Side-chain edits to a minibinder against a RES domain-containing protein

The target was a RES domain-containing protein from Pseudomonadota, or possibly one domain of it, with the sequence: MSGHRVDGLSGAGAKITGGRWNSPGRAVLYCSSSIALAALETIVHLSQGTLPLDRFLVRVTIPDRLWRARETLTLAAAPVAWDALPASPASRRYGDEWLDQSRSAVLEIPSIVVPEEYNVLVNPNHARALEVTATVMRPWCYDLRLH

The starting design was a 74-residue minibinder: DDEMKASVLGILYFLLQQRKNRGDSIEEIERFVKEFRAQFERTMKGYNPEKIKRILEALEELGEEFLKELRASQ

All structures and changes in binding were computed predictions, and none was checked by experiment.

The first candidate had tryptophan in place of Phe14 and methionine in place of Thr43. Phe14, on the binder's first helix, lay among target Leu29, Val122, Pro124 and Val132, while Thr43, on the second, touched target Val136. The main finding was that the pair greatly weakened the predicted interaction. No reliable binding position emerged. The larger side chains may have crowded the interface, but neither was tested alone.

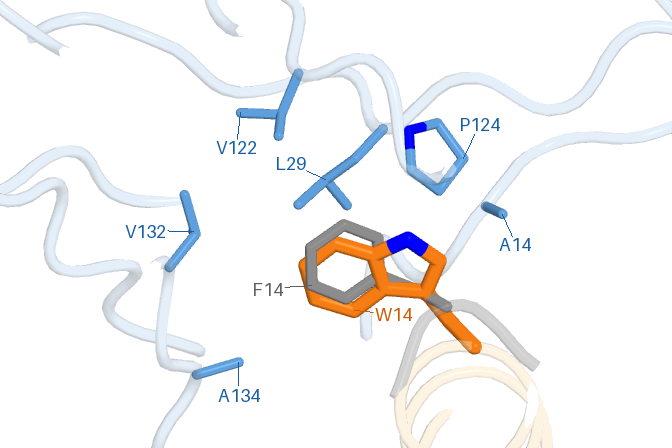
Tryptophan in place of Phe14 near target Leu29, Val122, Pro124 and Val132, with the old side chain gray, the new one orange and target residues blue. The close-ups each come from a single predicted structure, whose polar contacts are dashed; some don't hold up in repeat predictions, and the text doesn't count them.

The starting design remained the current lead and next received leucine in place of Val8 and lysine in place of Tyr13. These first-helix residues had rested against target Phe56 and against target Ile16 and Ala27, respectively. With these edits, the modelled complex seemed more loosely bound. Its arrangement was uncertain, and either the added bulk or the exchange of a ring for a charge could have been responsible.

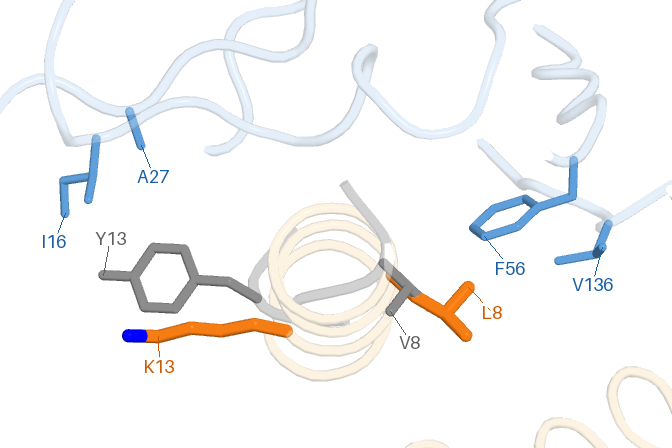
Leucine in place of Val8 and lysine in place of Tyr13, with target Ile16, Ala27 and Phe56.

The third candidate had arginine in place of Met44, a second-helix residue lying against target Phe56 and Pro139. The prediction flagged a possible large loss of affinity. The binder could not be placed reliably, probably because a charged group suited this nonpolar patch poorly.

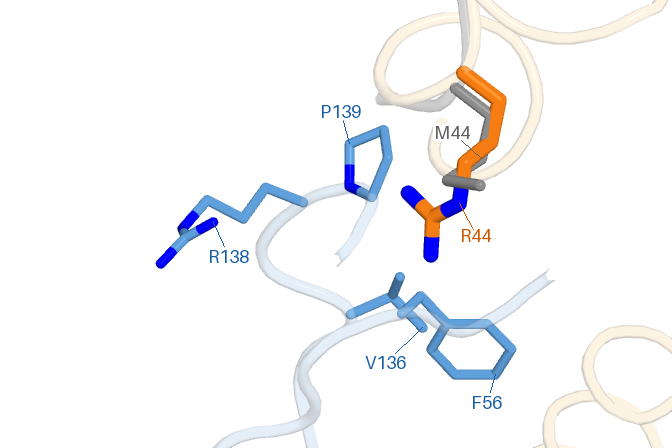
Arginine in place of Met44, laid onto the earlier design's pose beside target Phe56 and Pro139.

Isoleucine in place of Met44 was then combined with tyrosine in place of Ser7. The first-helix serine had touched target Ser10 and Phe56 and hydrogen-bonded to the backbone of target Gly11. The essential result was a weaker predicted interaction. No dependable pose was found, so crowding by the tyrosine and a poor fit of the branched isoleucine both remained conjectures.

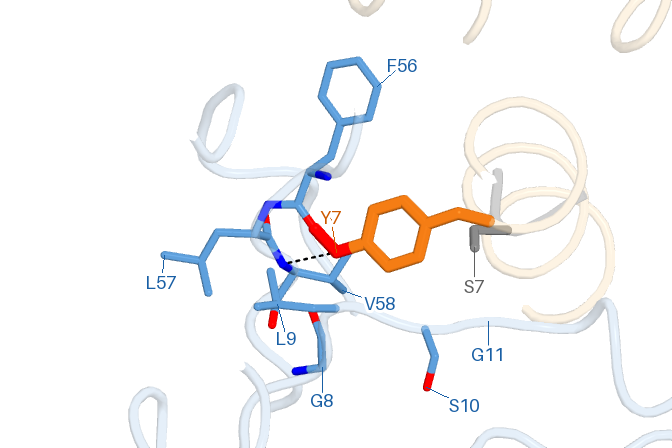
Tyrosine in place of Ser7, with target Ser10, Gly11 and Phe56.

The fifth candidate had alanine in place of Asn21, which hydrogen-bonded from late in the first helix to the backbone of target Pro124. With alanine, the modelled complex seemed about as tightly bound, and the edit was not kept. Ala21 only grazed target Leu130, and binder Phe14 lost contact with target Val122. The hydrogen bond apparently contributed little.

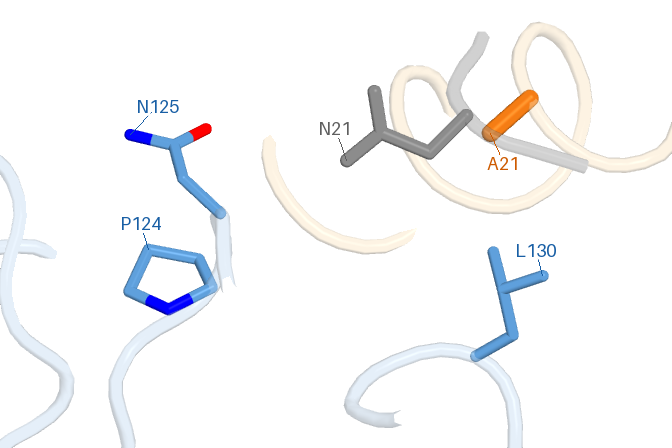
Alanine in place of Asn21, with target Pro124, Asn125 and Leu130.

Next came proline in place of Glu3 and glycine in place of Ser7. Glu3, at the start of the first helix, had leaned on target Arg55, and Ser7 had engaged target Ser10, Gly11 and Phe56. The prediction flagged a possible large gain in affinity, and this candidate became the current lead. Pro3 kept the contact with Arg55, while Gly7 only brushed target Ser10, Gly13 and Phe56. Binder Met4 gained a backbone-to-backbone hydrogen bond with target Asp54, although binder Asp2 now lay near that like charge. Glycine may have let the helix settle closer, and proline often suits a helix's first turn, but their contributions were not separated.

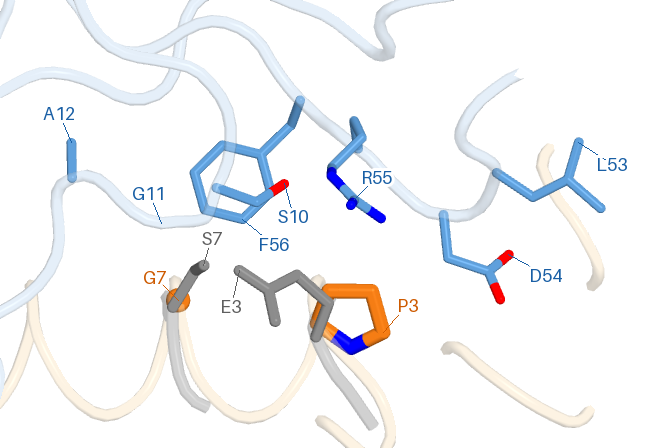
Proline in place of Glu3 and glycine in place of Ser7, with target Ser10, Asp54, Arg55 and Phe56.

The seventh candidate had tyrosine in place of Pro3 and aspartate in place of Thr43, which had touched target Arg55 and Val136, respectively. What mattered about this pair was that it weakened the predicted interaction. Tyr3 reached target Leu53 as well as Arg55, but Asp43 made no lasting contact. Binder Met4 and Ile11 found additional packing partners, yet Met4 lost its backbone hydrogen bond and Ile11 left target Phe56. That rearrangement, or a carboxylate facing nonpolar Val136, may explain the loss.

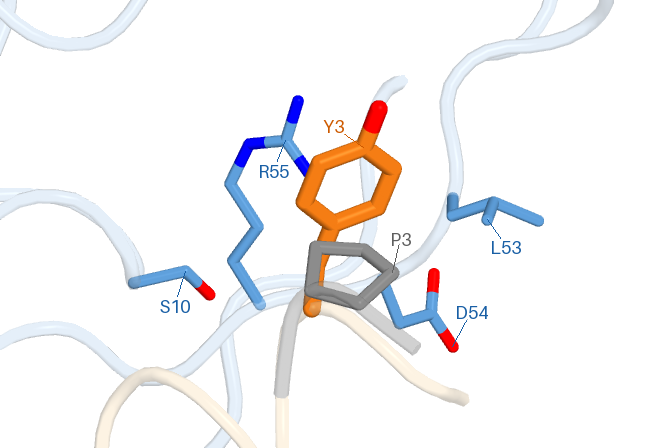
Tyrosine in place of Pro3, with target Leu53, Asp54 and Arg55.

Glutamate in place of Pro3, beside target Arg55, was then paired with phenylalanine in place of Met4, which lay across target Asp54, Arg55 and Phe56. With these edits, the modelled complex seemed much more loosely bound. Glu3 nevertheless formed a salt bridge with Arg55, Phe4 added contact with target Ser10, and binder Thr43 reached target Arg138. The backbone hydrogen bond to Asp54 was absent, suggesting that the helix was less well seated.

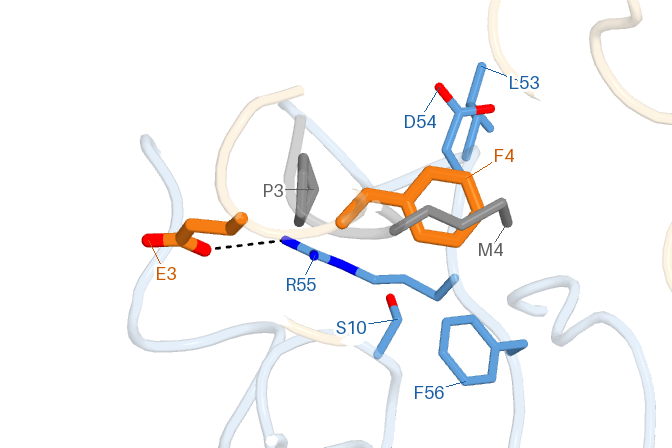
Glutamate in place of Pro3 and phenylalanine in place of Met4, with target Asp54, Arg55 and Phe56.

The ninth candidate had leucine in place of Ile11, which met target Phe56 and Val58 from the middle of the first helix. The prediction indicated possibly unchanged affinity, and isoleucine was retained. Leu11 touched only Val58, and binder Phe14 lost target Val132. A similarly sized hydrophobic residue appeared adequate.

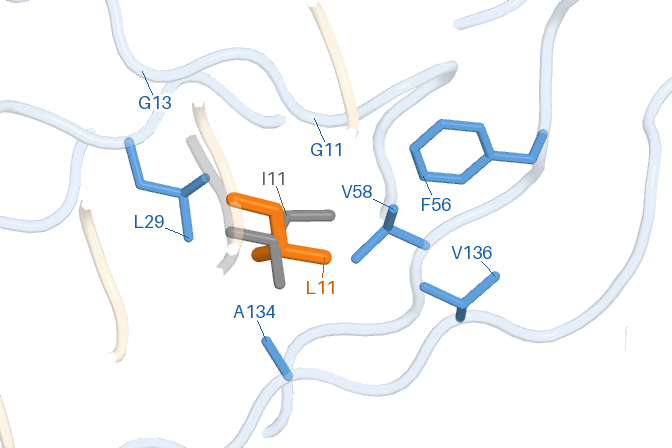
Leucine in place of Ile11, with target Phe56 and Val58.

Aspartate in place of Pro3 was tried with methionine in place of Arg22. From opposite ends of the first helix, the old residues had touched target Arg55 and Leu130, respectively. The point to note was a greatly weakened predicted interaction. Both contacts survived, Asp3 added a salt bridge to Arg55, and binder Asp2 no longer lay near target Asp54, so the contacts did not explain the result. Losing proline's rigidity was one possible cause.

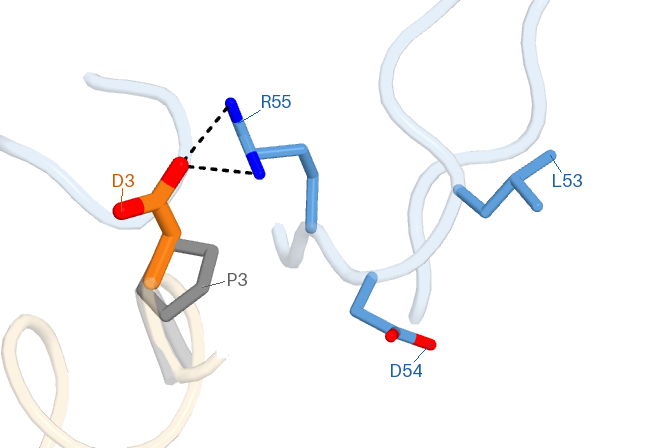
Aspartate in place of Pro3, with target Leu53, Asp54 and Arg55.

The eleventh candidate had phenylalanine in place of Asn21 and serine in place of Arg22. In the current lead, Asn21 only skimmed target Pro124, Asn125 and Leu130, while Arg22 rested on Leu130. With both edits, the modelled complex seemed about as tightly bound, and neither was kept. Phe21 lay against target Asn125 and Ala127, Ser22 scarcely reached Leu130, and binder Tyr47 lost its packing against target Asp54. This end of the helix appeared tolerant.

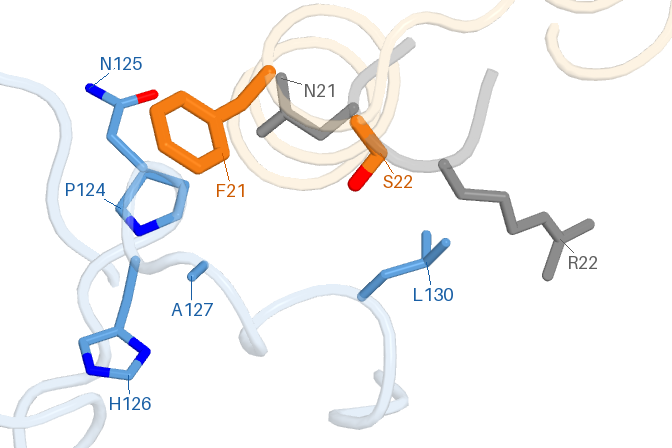
Phenylalanine in place of Asn21 and serine in place of Arg22, with target Asn125, Ala127 and Leu130.

Methionine in place of Gln18 followed. This first-helix glutamine had hydrogen-bonded to the backbone of target Ala129 and Val132 and touched target Leu130. The edit was flagged as possibly neutral for predicted affinity and was not adopted. Met18 nestled against those same residues and target Pro124, while binder Phe14 and Tyr47 lost packing against target Val132 and Asp54, respectively. Nonpolar contact may have compensated for the missing hydrogen bonds.

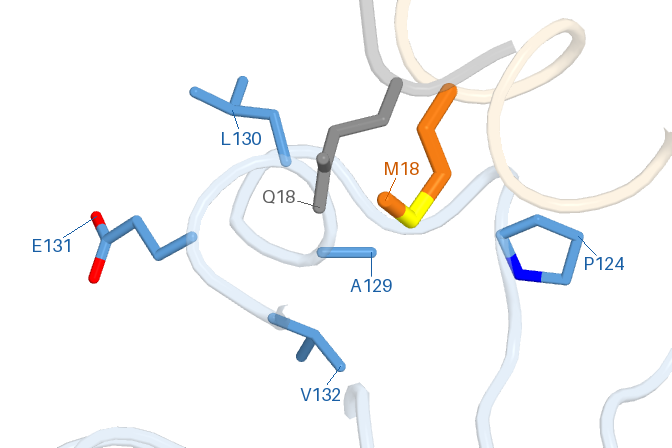
Methionine in place of Gln18, with target Pro124, Ala129, Leu130 and Val132.

The thirteenth candidate had alanine in place of both Val8 and Thr43, which had touched target Phe56 and Val136, respectively. The main finding was a stronger predicted interaction, and this became the current lead. Both alanines kept those contacts. Binder Phe36 now met Val136 and binder Phe40 met Phe56, although binder Ile11 left Phe56 and binder Gln18 left target Leu130. Smaller side chains may have let the second helix's aromatic rings approach, but neither edit could be credited alone.

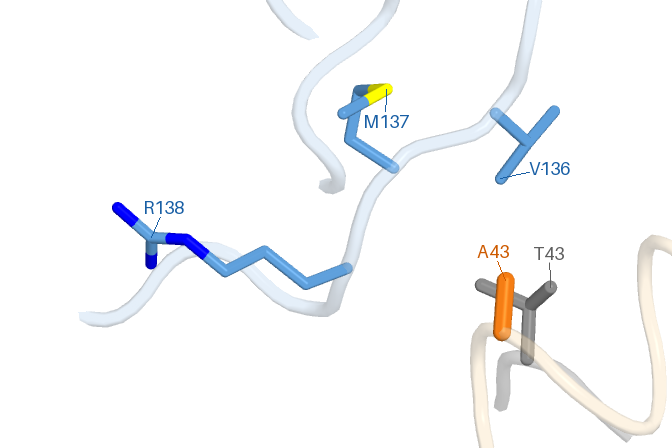
Alanine in place of Thr43, with target Val136, Met137 and Arg138.

The next edit was leucine in place of Gln17, a first-helix residue in faint contact with target Asn125. With leucine, the modelled complex seemed more tightly bound, and the edit joined the current lead. Leu17 rested against target Pro124, and binder Gln18 regained target Leu130. The proline's nonpolar ring probably favored a hydrophobic neighbor over an amide.

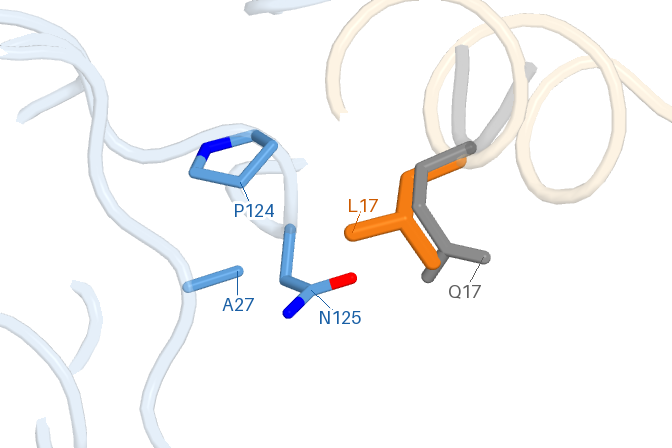
Leucine in place of Gln17, with target Ala27, Pro124 and Asn125.

The fifteenth candidate had arginine in place of Tyr47. This loop tyrosine had hydrogen-bonded to both the backbone and side chain of target Asp54, and lay against that residue and target Pro139. The prediction flagged a possible loss of affinity. Arg47 retained only the Pro139 contact, though binder Gln39 gained a hydrogen bond to the backbone of target Val136. A complementary charge was apparently no substitute for the tyrosine's fit against Asp54.

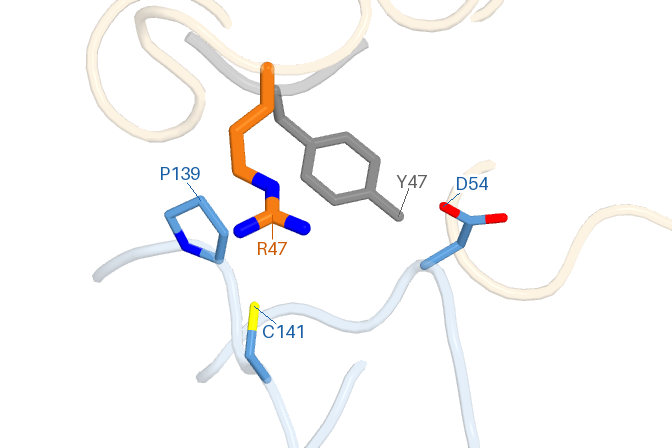
Arginine in place of Tyr47, with target Asp54, Pro139 and Cys141.

Alanine was then put in place of both Tyr13, which covered target Ile16 and Ala27, and Gln18, which engaged target Ala129, Leu130 and Val132. The essential result was that the predicted interaction changed little, and the current lead stood. Ala13 had no persistent partner, while Ala18 touched Ala129 and Leu130 without hydrogen bonds. Binder Tyr47 lost its packing and backbone hydrogen bond with target Asp54. New contacts from binder Leu15 to target Ala134, and from binder Gln39 and Met44 to target Val136, may have offset these losses.

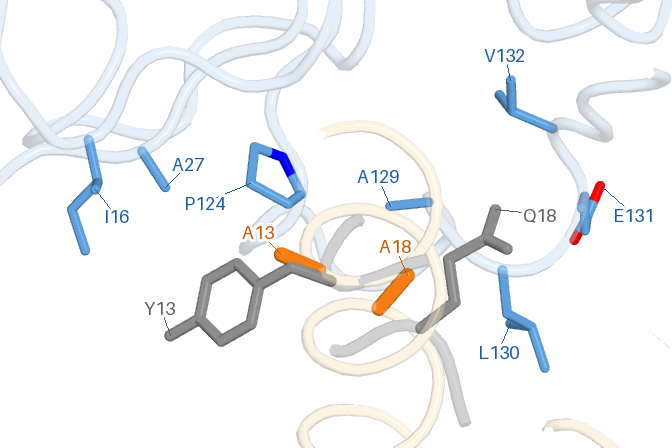
Alanine in place of Tyr13 and Gln18, with target Ile16, Ala27, Ala129, Leu130 and Val132.

The seventeenth candidate had arginine in place of Asp2, which sat just before the first helix, near the like charge of target Asp54. With arginine, the modelled complex seemed much more loosely bound. No trustworthy pose remained, and the contacts offered no explanation, since the edit should have relieved repulsion. Aspartate may instead have stabilized the helix's amino-terminal end.

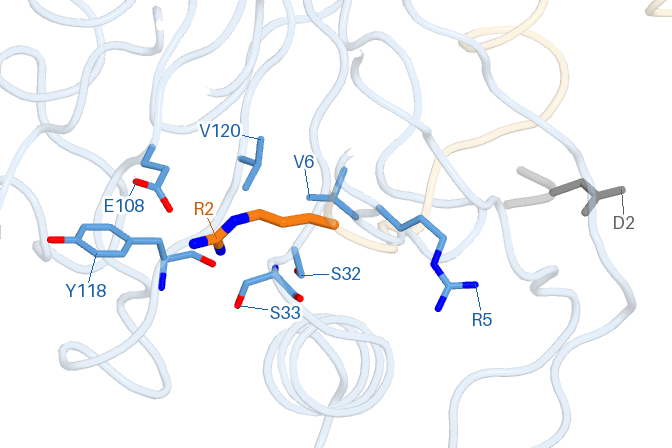
Arginine in place of Asp2, laid onto the earlier design's pose, with target Arg5, Glu108 and Tyr118.

The best design overall was the fourteenth candidate, carrying Pro3, Gly7, Ala8, Leu17 and Ala43. Its interface was confidently modelled, and it was predicted to bind far better than the starting design. Its sequence was: DDPMKAGALGILYFLLLQRKNRGDSIEEIERFVKEFRAQFERAMKGYNPEKIKRILEALEELGEEFLKELRASQ

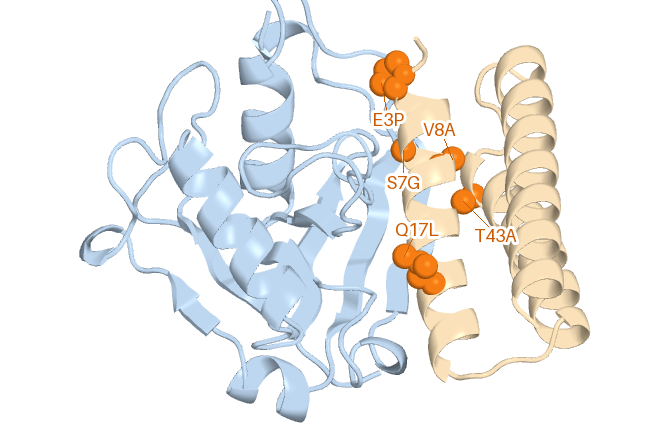
The whole final complex, with the target pale blue, the binder pale orange and side chains that differ from the start as orange spheres.

The predictions favored a binder seated closely against target Asp54, Arg55 and Phe56. Binder Met4 and Tyr47 supplied packing and hydrogen bonds there, alongside an untested salt bridge from Lys51. Hydrophobic side chains carried much of the remaining interface: isoleucine or leucine at position 11 against target Val58, Phe14 and Leu17 around target Pro124, and Phe36, Phe40 and Met44 over the patch formed by target Phe56, Val136 and Pro139. Proline at binder position 3 and small residues at 7, 8 and 43 were also favored, although that evidence came from paired edits. Binder positions 18, 21 and 22 tolerated some change, as did position 13 when alanine was introduced there and at 18 together.

The predictions argued against arginine in place of binder Asp2, Met44 or Tyr47 and, less certainly, against added bulk at positions 4, 7, 8, 14 and 43 or trading Pro3 for a salt bridge. On the whole, they favored close nonpolar fit over added charge pairing.